An aspartate on an exposed loop is the most distinctive residue of this site on the DUF2188 domain-containing protein from Bacillaceae. Both chains of the starting antibody Fv meet around it, offering hydrogen bonds but also placing negative charges close to its own.

The target sequence is: MEAKIFHVVPNEEKNKWDIKIEGRDHAEKTFDKKDIATDEARKLADEARPSQVVLHRENGEIEDVSKYSTNG

The starting design is: VH: QVQLVESGPGRVKPSQTLSLTCTVSGDSINNFLVAWNWIRQPAGKELEWIGRILNLVFTSYNPSLKSRVTISVDRSKNEFSLTLNSVTAADTAVYFCGRQRLLHYFDYWGQGTLVTVSS VL: AIQMTQSPSTLSASVGDRVTITCRASQDISSDLAWYQQKPGKAPKLLIYDASTLQSGVPTRFSGSGSGTEFTLTISSLQPDDFASYYCQQSYDYWTFGRGTKVEIK

Predicted structure:
């Protein structure tokens, strides 16, 4: 079973942060602050297990990958 | 200007491994705001996304090809590569490398290289 | 996977004609659609992204419209440089392409 992957990425045009699902162009949600986007991405991932949250730095570099396994 | 150039053998025998390299100029393979992709086009058919590599190591592959595909980076040469195992005639296609804005659109493509799978 | 149905497969037109190419998605893809132009022996070139946003350097005679499941690429006045194949590509759930539309000289 493929895990759903939520990326927290810098918004291309503004000093904002997008939550994007791997393979999807459209942002699920956009926030002014990274820590708020991160908290929301973790909530979404917890609800969509199995899942992952991939955090990116402002330069796009991946800084963290958190895995949310199935309840079991 | 960003340029991508595919290189590799033009012919591969059935059951063998296809290996291609994309050389990047005008940008760095360490540009973490883009992903590096392989796409192919069989004659007379639609383009098919093969897979991509992001941040040097984070790979995603087309489910139909996933079991046979590996994409990797050579930072010292500013290149990324495609390996496709156990090829058949169905793998005959023009292979393109492509740069993708982070989770968005493909803004630069290579010219493509034809790979023919035949005995 | 999301299937992209592109029509027509071939279109014969004259310089100056208004050309319309349609792409239909097998499910709602919002506005996550791009259009590419490909000439024989050349790499595909991005024309339009986000369904209607023109890529920098692309002539204004190209336009895109639509959302949801139905999308259109329009060339308002066909030029000799526009005889090529055109592909739509969805980016809502990974990346799948239409079969293409070849625009030929009538």
């Amino acid at each position: 079973m493929e895990a759903k992957i939520f990326h927290v990425v810098p918004n291309e045009e503004k000093n904002k942060w997008d939550i994007k699902i791997e393979g999807r162009d459209h942002a699920e949600k956009t926030f002014d602050k990274k820590d708020i986007a991160t908290d929301e991405a973790r909530k979404l991932a917890d609800e969509a297990r199995p899942s992952q949250v991939v955090l990116h730095r402002e330069n796009g570099e991946i800084e963290d990958v958190s895995k949310y396994s199935t309840n079991g | 200007q960003v340029q991508l150039v595919e290189s590799g053998p033009g012919r591969v025998k059935p059951s063998q491994t296809l290996s291609l390299t994309c050389t990047v100029s005008g940008d760095s393979i360490n540009n973490f705001l883009v992903a590096w992709n392989w796409i192919r086009q069989p004659a007379g058919k639609e383009l098919e996304w093969i897979g991509r590599i992001l941040n040097l190591v984070f790979t995603s592959y087309n489910p139909s090809l996933k079991s046979r595909v590996t994409i990797s980076v050579d930072r010292s040469k500013n290149e990324f590569s495609l390996t496709l195992n156990s090829v058949t005639a169905a793998d005959t296609a023009v292979y393109f490398c492509g740069r993708q804005r982070l989770l968005h659109y493909f803004d630069y493509w290579g010219q493509g290289t034809l790979v023919t799978v035949s005995s | 996977a999301i299937q992209m149905t592109q029509s027509p497969s071939t279109l014969s037109a004259s310089v100056g004609d208004r050309v319309t190419i349609t792409c239909r998605a097998s499910q709602d893809i919002s506005s996550d659609l791009a259009w590419y132009q490909q000439k024989p022996g050349k790499a595909p070139k991005l024309l339009i992204y986000d369904a209607s946003t023109l890529q920098s350097g692309v002539p204004t005679r190209f336009s895109g419209s639509g959302s949801g499941t139905e999308f259109t690429l329009t060339i308002s006045s066909l030029q000799p440089d526009d005889f090529a194949s055109y592909y739509c590509q969805q980016s809502y759930d990974y990346w799948t392409f239409g079969r293409g539309t070849k625009v030929e000289i009538k």

All structures and changes in binding described here come from computation, not measurement. Antibody residues are labelled heavy or light, and numbering runs sequentially along each chain instead of following an antibody scheme.

That aspartate, target Asp25, hydrogen-bonds with heavy His104 and light Ser91, while light Asp32 and Asp50 lie nearby. Elsewhere, heavy Phe58 covers a largely hydrophobic patch on the target's strands, and heavy Phe32, Leu33 and Asn55 meet a second target loop, from Asn59 to Ile62.

## Candidate 1: heavy 32

Heavy Phe32→Tyr, in CDR-H1, is expected to enhance affinity and becomes the running best. Both rings lie against target Gly60 and Glu61. The added hydroxyl may suit this polar loop, but the unchanged contacts do not explain the gain.

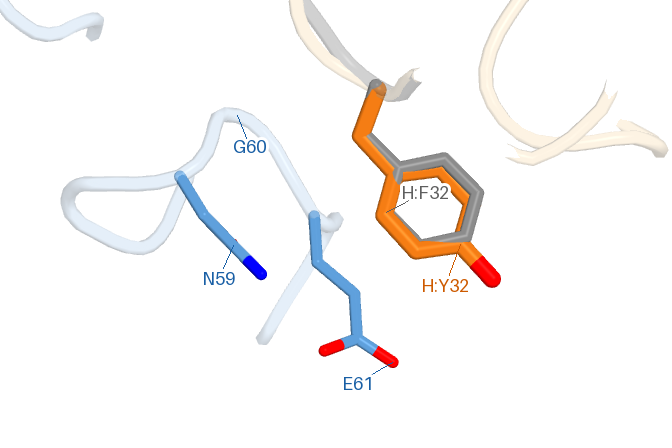
Heavy Phe32→Tyr beside target Asn59, Gly60 and Glu61, with the old side chain gray, the new one orange and target residues blue. Only one of the repeated predictions is pictured each time, with dashes for its possible hydrogen bonds; a bond that most other predictions lack is treated as absent in the text.

## Candidate 2: heavy 102 and light 92

With heavy Leu102→Ile + light Tyr92→Leu, predicted affinity falls, and neither edit is kept. In CDR-H3, isoleucine meets target Val9 as leucine does. In CDR-L3, light Leu92 keeps the backbone hydrogen bond to target Arg24 but loses the tyrosine's packing against Arg24 and His26. That loss is a plausible cause, though neither edit is tested alone.

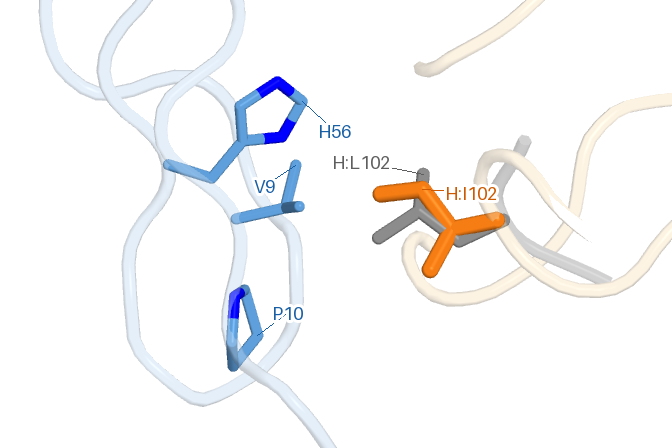
Heavy Leu102→Ile near target Val9, Pro10 and His56.

## Candidate 3: heavy 32 and 58

Heavy Tyr32→Gln + heavy Phe58→Met is predicted to bind far worse and is dropped. The pair removes one ring from target Gly60 and Glu61 and another, in CDR-H2, from target Ile5, His7, Val54 and Ile62. The variant cannot be placed reliably on the target, so its new contacts are unknown.

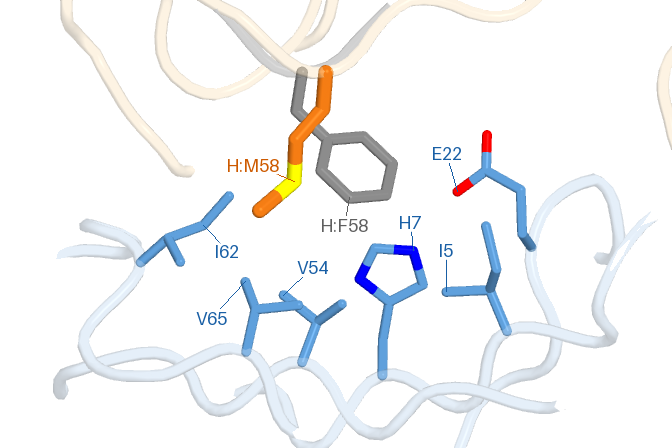
Heavy Phe58→Met, overlaid on the earlier design's pose, near target Ile5, His7, Val54 and Ile62.

## Candidate 4: light 92 and 94

Light Tyr92→His + light Tyr94→Asn underperforms badly in silico, so the running best stands. The original tyrosines lie against target Gly23, Arg24 and His26, and their backbones hydrogen-bond to that loop. Smaller polar side chains may support this arrangement poorly, but the modelled complex is too uncertain to tell.

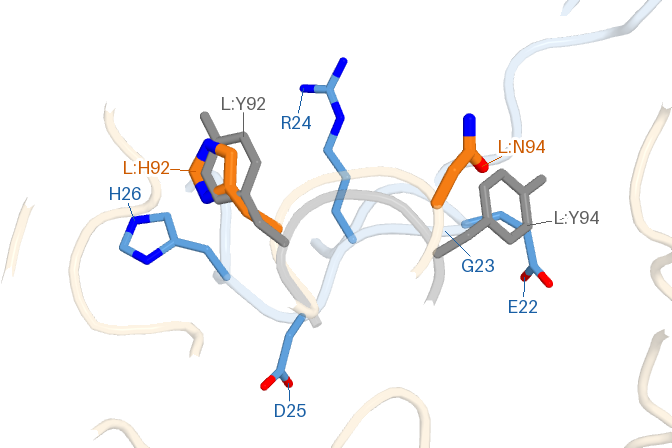
Light Tyr92→His + light Tyr94→Asn along target Glu22 to His26.

## Candidate 5: heavy 103 and 104

The predicted effect of heavy Leu103→Phe + heavy His104→Gly is positive, and both CDR-H3 edits are carried forward. Phenylalanine keeps the leucine's contacts with target His7 and Lys20 and also reaches Glu22, which light Tyr94 now meets too. Glycine gives up most of the histidine's contact with target Asp25. A broader ring may fill the surface better while its smaller neighbour makes room, but the credit belongs to the pair.

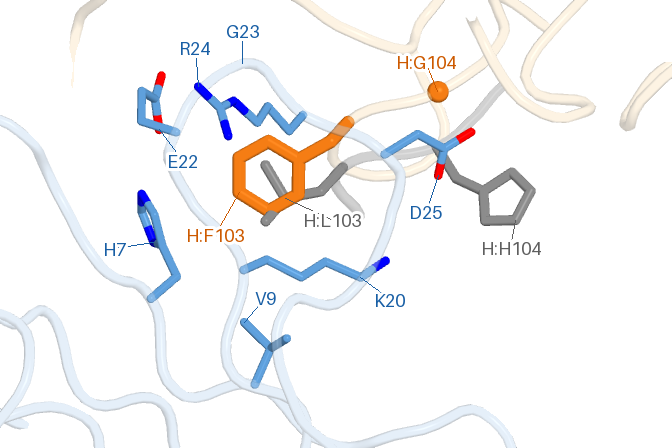
Heavy Leu103→Phe + heavy His104→Gly near target His7, Lys20, Glu22 and Asp25.

## Candidate 6: light 50 and 92

Light Asp50→Phe + light Tyr92→Leu is expected to reduce affinity and is set aside. The CDR-L2 edit removes a negative charge near target Asp25, though the ring only grazes that residue. Light Leu92 rests on target His26, whereas the tyrosine only skims the loop in the running best, and heavy Phe103 gains contact with target Gly23. These changes look harmless or helpful and leave the decline unexplained.

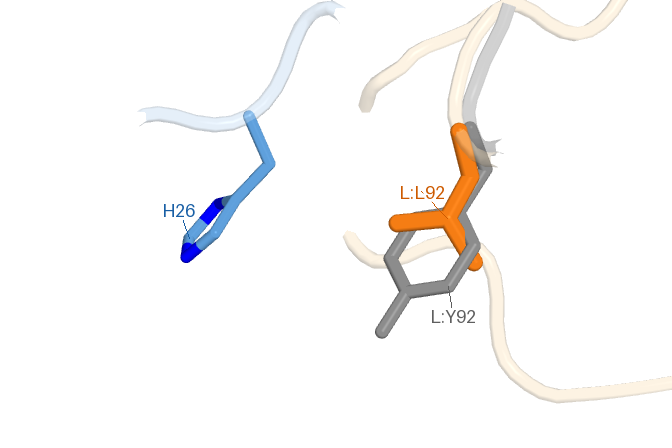
Light Tyr92→Leu beside target His26.

## Candidate 7: heavy 103 and light 93

Predicted affinity falls sharply with heavy Phe103→Tyr + light Asp93→Ser, and the pair is discarded. Heavy Tyr103 keeps target Lys20 and gains Asp25 but loses His7 and Glu22. Light Tyr94 also leaves target Glu22, while light 93 hardly engages the target before or after. The hydroxyl may displace the ring from its seat, although the serine could also contribute.

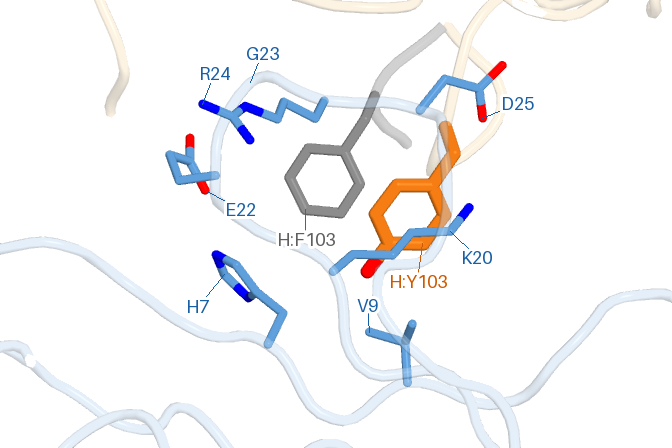
Heavy Phe103→Tyr among target His7, Lys20, Glu22 and Asp25.

## Candidate 8: light 32 and 93

Light Asp32→Tyr + light Asp93→Glu outperforms the running best in silico and replaces it. In CDR-L1, tyrosine gives up a hydrogen bond to target His26, but removes a like charge beside Asp25 and lies against both residues. Glutamate, one carbon longer than aspartate, reaches target Arg24 to form a salt bridge.

Around them, heavy Phe103 gains contact with target Asp25, the light Tyr92 backbone bonds to target His26, and light Tyr94 loses target Glu22. Better charge matching is a reasonable explanation, with each edit's share unknown.

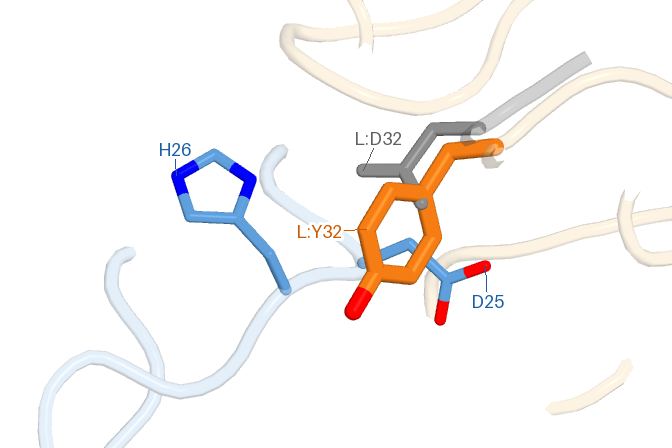
Light Asp32→Tyr beside target Asp25 and His26.

## Candidate 9: light 94

Light Tyr94→His is predicted to bind worse and is not kept. The main-chain hydrogen bond with target Gly23 survives, but the packing against it disappears. Glycine leaves its backbone open to a flat ring, and the smaller, more polar histidine probably covers it less well.

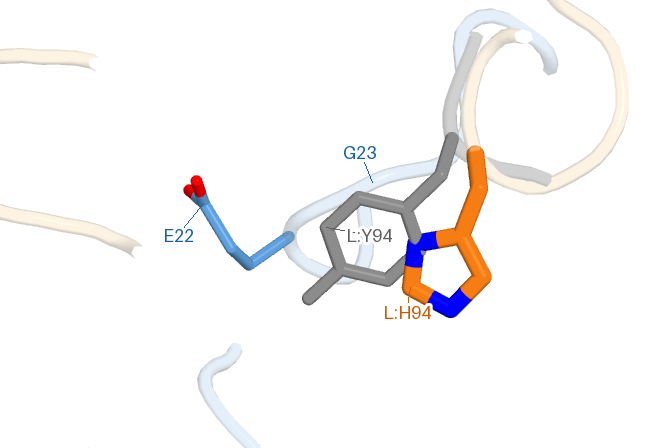
Light Tyr94→His next to target Glu22 and Gly23.

## Candidate 10: heavy 103 and light 95

Heavy Phe103→Ser + light Trp95→Ser has a strongly negative predicted effect, leaving the running best unchanged. Heavy Phe103 spans target His7, Lys20, Glu22, Arg24 and Asp25, whereas serine scarcely reaches the surface. Light Ser95 loses the tryptophan's contact with target Gly23. New polar contacts form with target Asp25 and Lys20, but heavy Tyr32 and Asn55 lose part of their hold on the second loop. The new bonds apparently cannot replace the aromatic surface.

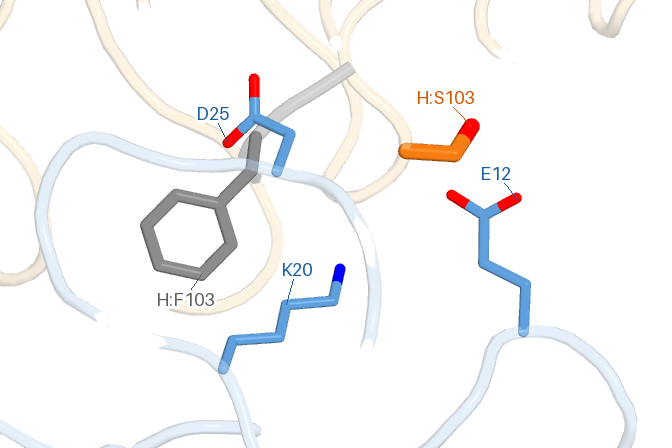
Heavy Phe103→Ser near target Glu12, Lys20 and Asp25, with the old binder overlaid on the new pose.

## Candidate 11: heavy 58 and light 94

Heavy Phe58→Met + light Tyr94→Glu underperforms in silico and is dropped. Methionine touches the same strand residues as phenylalanine. Light Glu94 keeps the main-chain bond to target Gly23 but no longer covers it, and heavy Phe103 loses target Glu22. The uncovered glycine echoes candidate 9, though a cost from the more flexible methionine cannot be excluded.

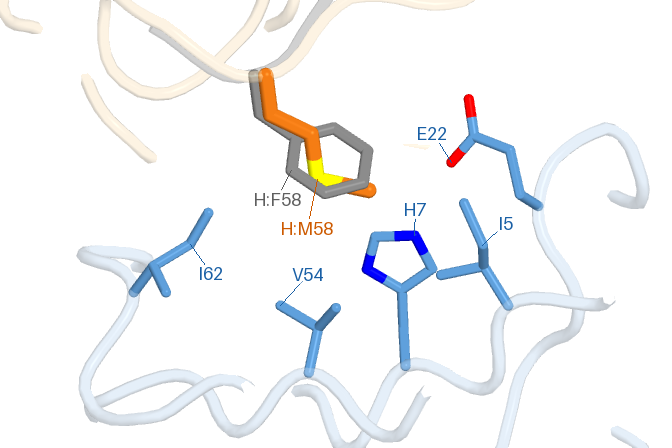
Heavy Phe58→Met near target Ile5, His7, Glu22, Val54 and Ile62.

## Candidate 12: light 91 and 92

Light Ser91→Leu + light Tyr92→Phe is expected to reduce affinity greatly, and neither edit is retained. Leucine preserves the main-chain bond to target Asp25 but lacks serine's additional hydrogen bond. Light Phe92 keeps the contacts with target His26. Heavy Phe103 gains target Val9 while losing Glu22, Arg24 and Asp25, which suggests that bulk at light 91 may disturb neighbouring packing.

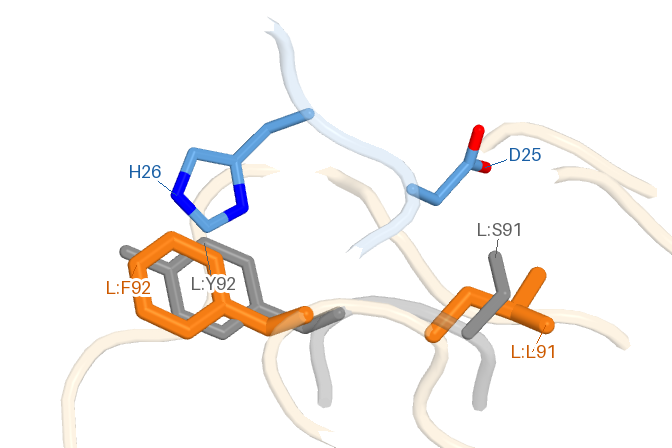
Light Ser91→Leu + light Tyr92→Phe beside target Asp25 and His26.

## Candidate 13: heavy 55 and 104

With heavy Asn55→Asp + heavy Gly104→Tyr, predicted affinity falls steeply, so the running best stays. Aspartate lacks asparagine's amide donor, loses the bond to the target Gly60 backbone and brings negative charge near Glu61. Heavy Tyr104 bonds to target Lys20 and touches Asp25, but heavy Phe103 loses target Glu22 and Arg24, and heavy Leu33 loses target Asn59. Repulsion, crowding or both may be responsible.

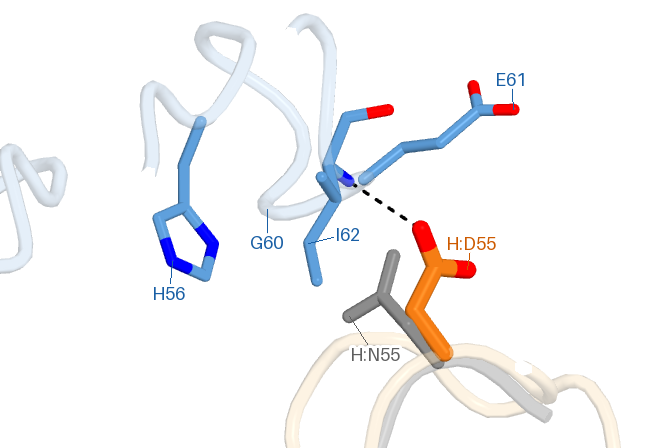
Heavy Asn55→Asp near target His56, Gly60, Glu61 and Ile62.

## Candidate 14: heavy 103 and light 93

Heavy Phe103→Arg + light Glu93→Trp is predicted to bind much worse and is discarded. Despite its complementary charge, arginine only brushes target Asp25, and the ring's broad contact is gone. Tryptophan lies against target Gly23 and Arg24 but forfeits the salt bridge. Heavy Phe58 also loses target Ile5, and new contacts between light Trp95 and target Asp25 seem insufficient to compensate.

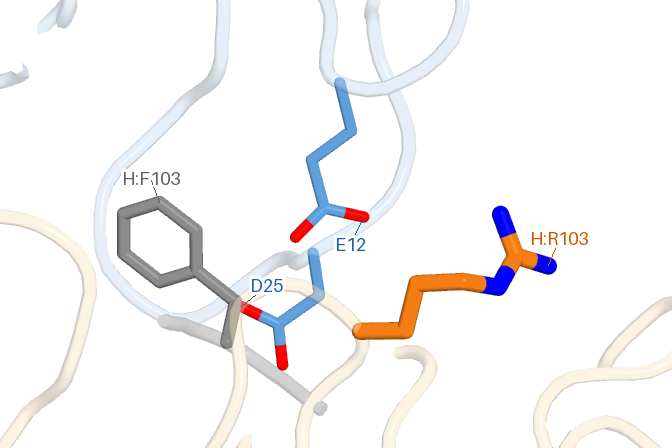
Heavy Phe103→Arg near target Glu12 and Asp25, with the old binder overlaid on the new pose.

## Candidate 15: light 32 and 95

The predicted effect of light Tyr32→Ile + light Trp95→Ser is large and negative, and the pair is dropped. Isoleucine still meets target Asp25 and His26, but serine leaves target Gly23. Heavy Phe103 and light Ser91 both lose packing against target Asp25. As in candidate 10, the tryptophan may be supporting nearby residues, though neither candidate isolates it.

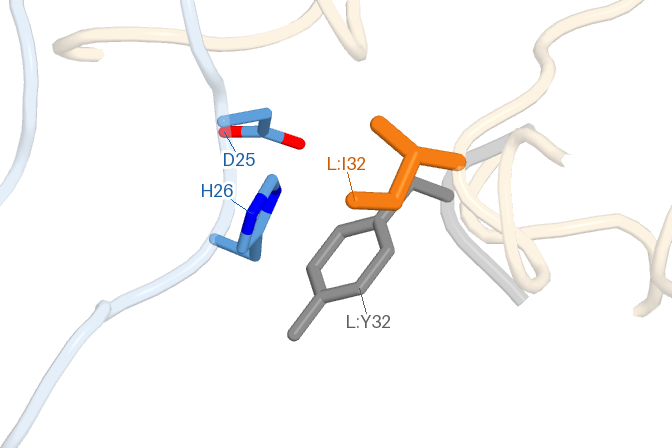
Light Tyr32→Ile beside target Asp25 and His26.

## Candidate 16: light 32

Light Tyr32→Trp lowers predicted affinity and is not carried forward. The larger ring still rests on target Asp25 and His26, yet heavy Phe103 loses target Arg24 and Asp25. The cost appears indirect: a side chain can keep its own contacts while unsettling those of the other antibody chain.

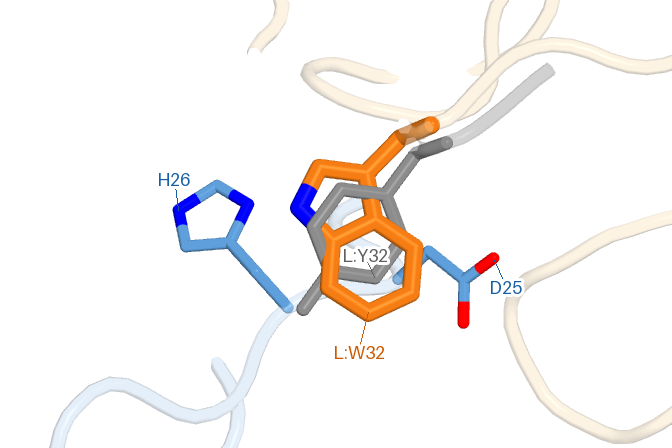
Light Tyr32→Trp beside target Asp25 and His26.

## The final design and what the target wants

Candidate 8 is the overall best and is predicted to bind far better than the start. It carries heavy Phe32→Tyr + heavy Leu103→Phe + heavy His104→Gly + light Asp32→Tyr + light Asp93→Glu, and its interface is modelled with confidence.

Its sequence is: VH: QVQLVESGPGRVKPSQTLSLTCTVSGDSINNYLVAWNWIRQPAGKELEWIGRILNLVFTSYNPSLKSRVTISVDRSKNEFSLTLNSVTAADTAVYFCGRQRLFGYFDYWGQGTLVTVSS VL: AIQMTQSPSTLSASVGDRVTITCRASQDISSYLAWYQQKPGKAPKLLIYDASTLQSGVPTRFSGSGSGTEFTLTISSLQPDDFASYYCQQSYEYWTFGRGTKVEIK

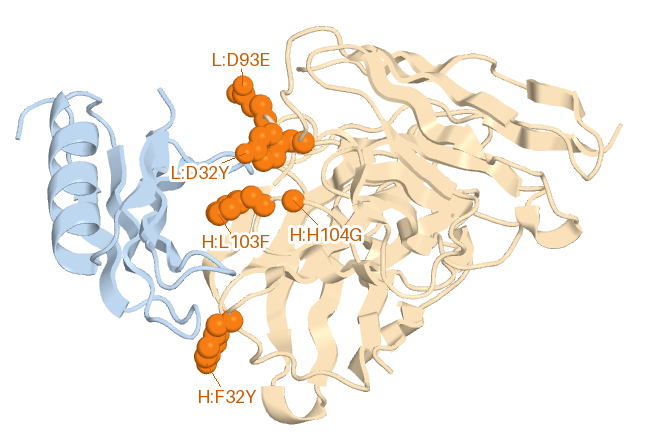
The final complex, with the target pale blue, the binder pale orange and side chains that differ from the start as orange spheres.

Around the target's Asp25 loop, the predictions favor closely fitted aromatic rings: phenylalanine at heavy 103 with glycine beside it, tyrosine at light 32 and 92, and light Tyr94 and Trp95 over target Gly23. They also favor a small hydrogen-bonding residue at light 91 and glutamate at light 93 facing target Arg24.

Across the rest of the site, the favored design has heavy Phe58 on the hydrophobic strand patch, with heavy Tyr32 and the neutral amide of heavy Asn55 at the second loop. Heavy Arg52, Lys66 and Arg101 pair with target Glu22, Glu2 and Glu12 respectively, though no candidate tests them.

Single edits argue against tryptophan at light 32 and histidine at light 94. Paired edits, less conclusively, argue against polar or charged replacements at heavy 103, bulk at heavy 104 or light 91, an acid at heavy 55, and serine at light 95. Above all, the predictions favor edits that preserve the broad contact of heavy Phe103.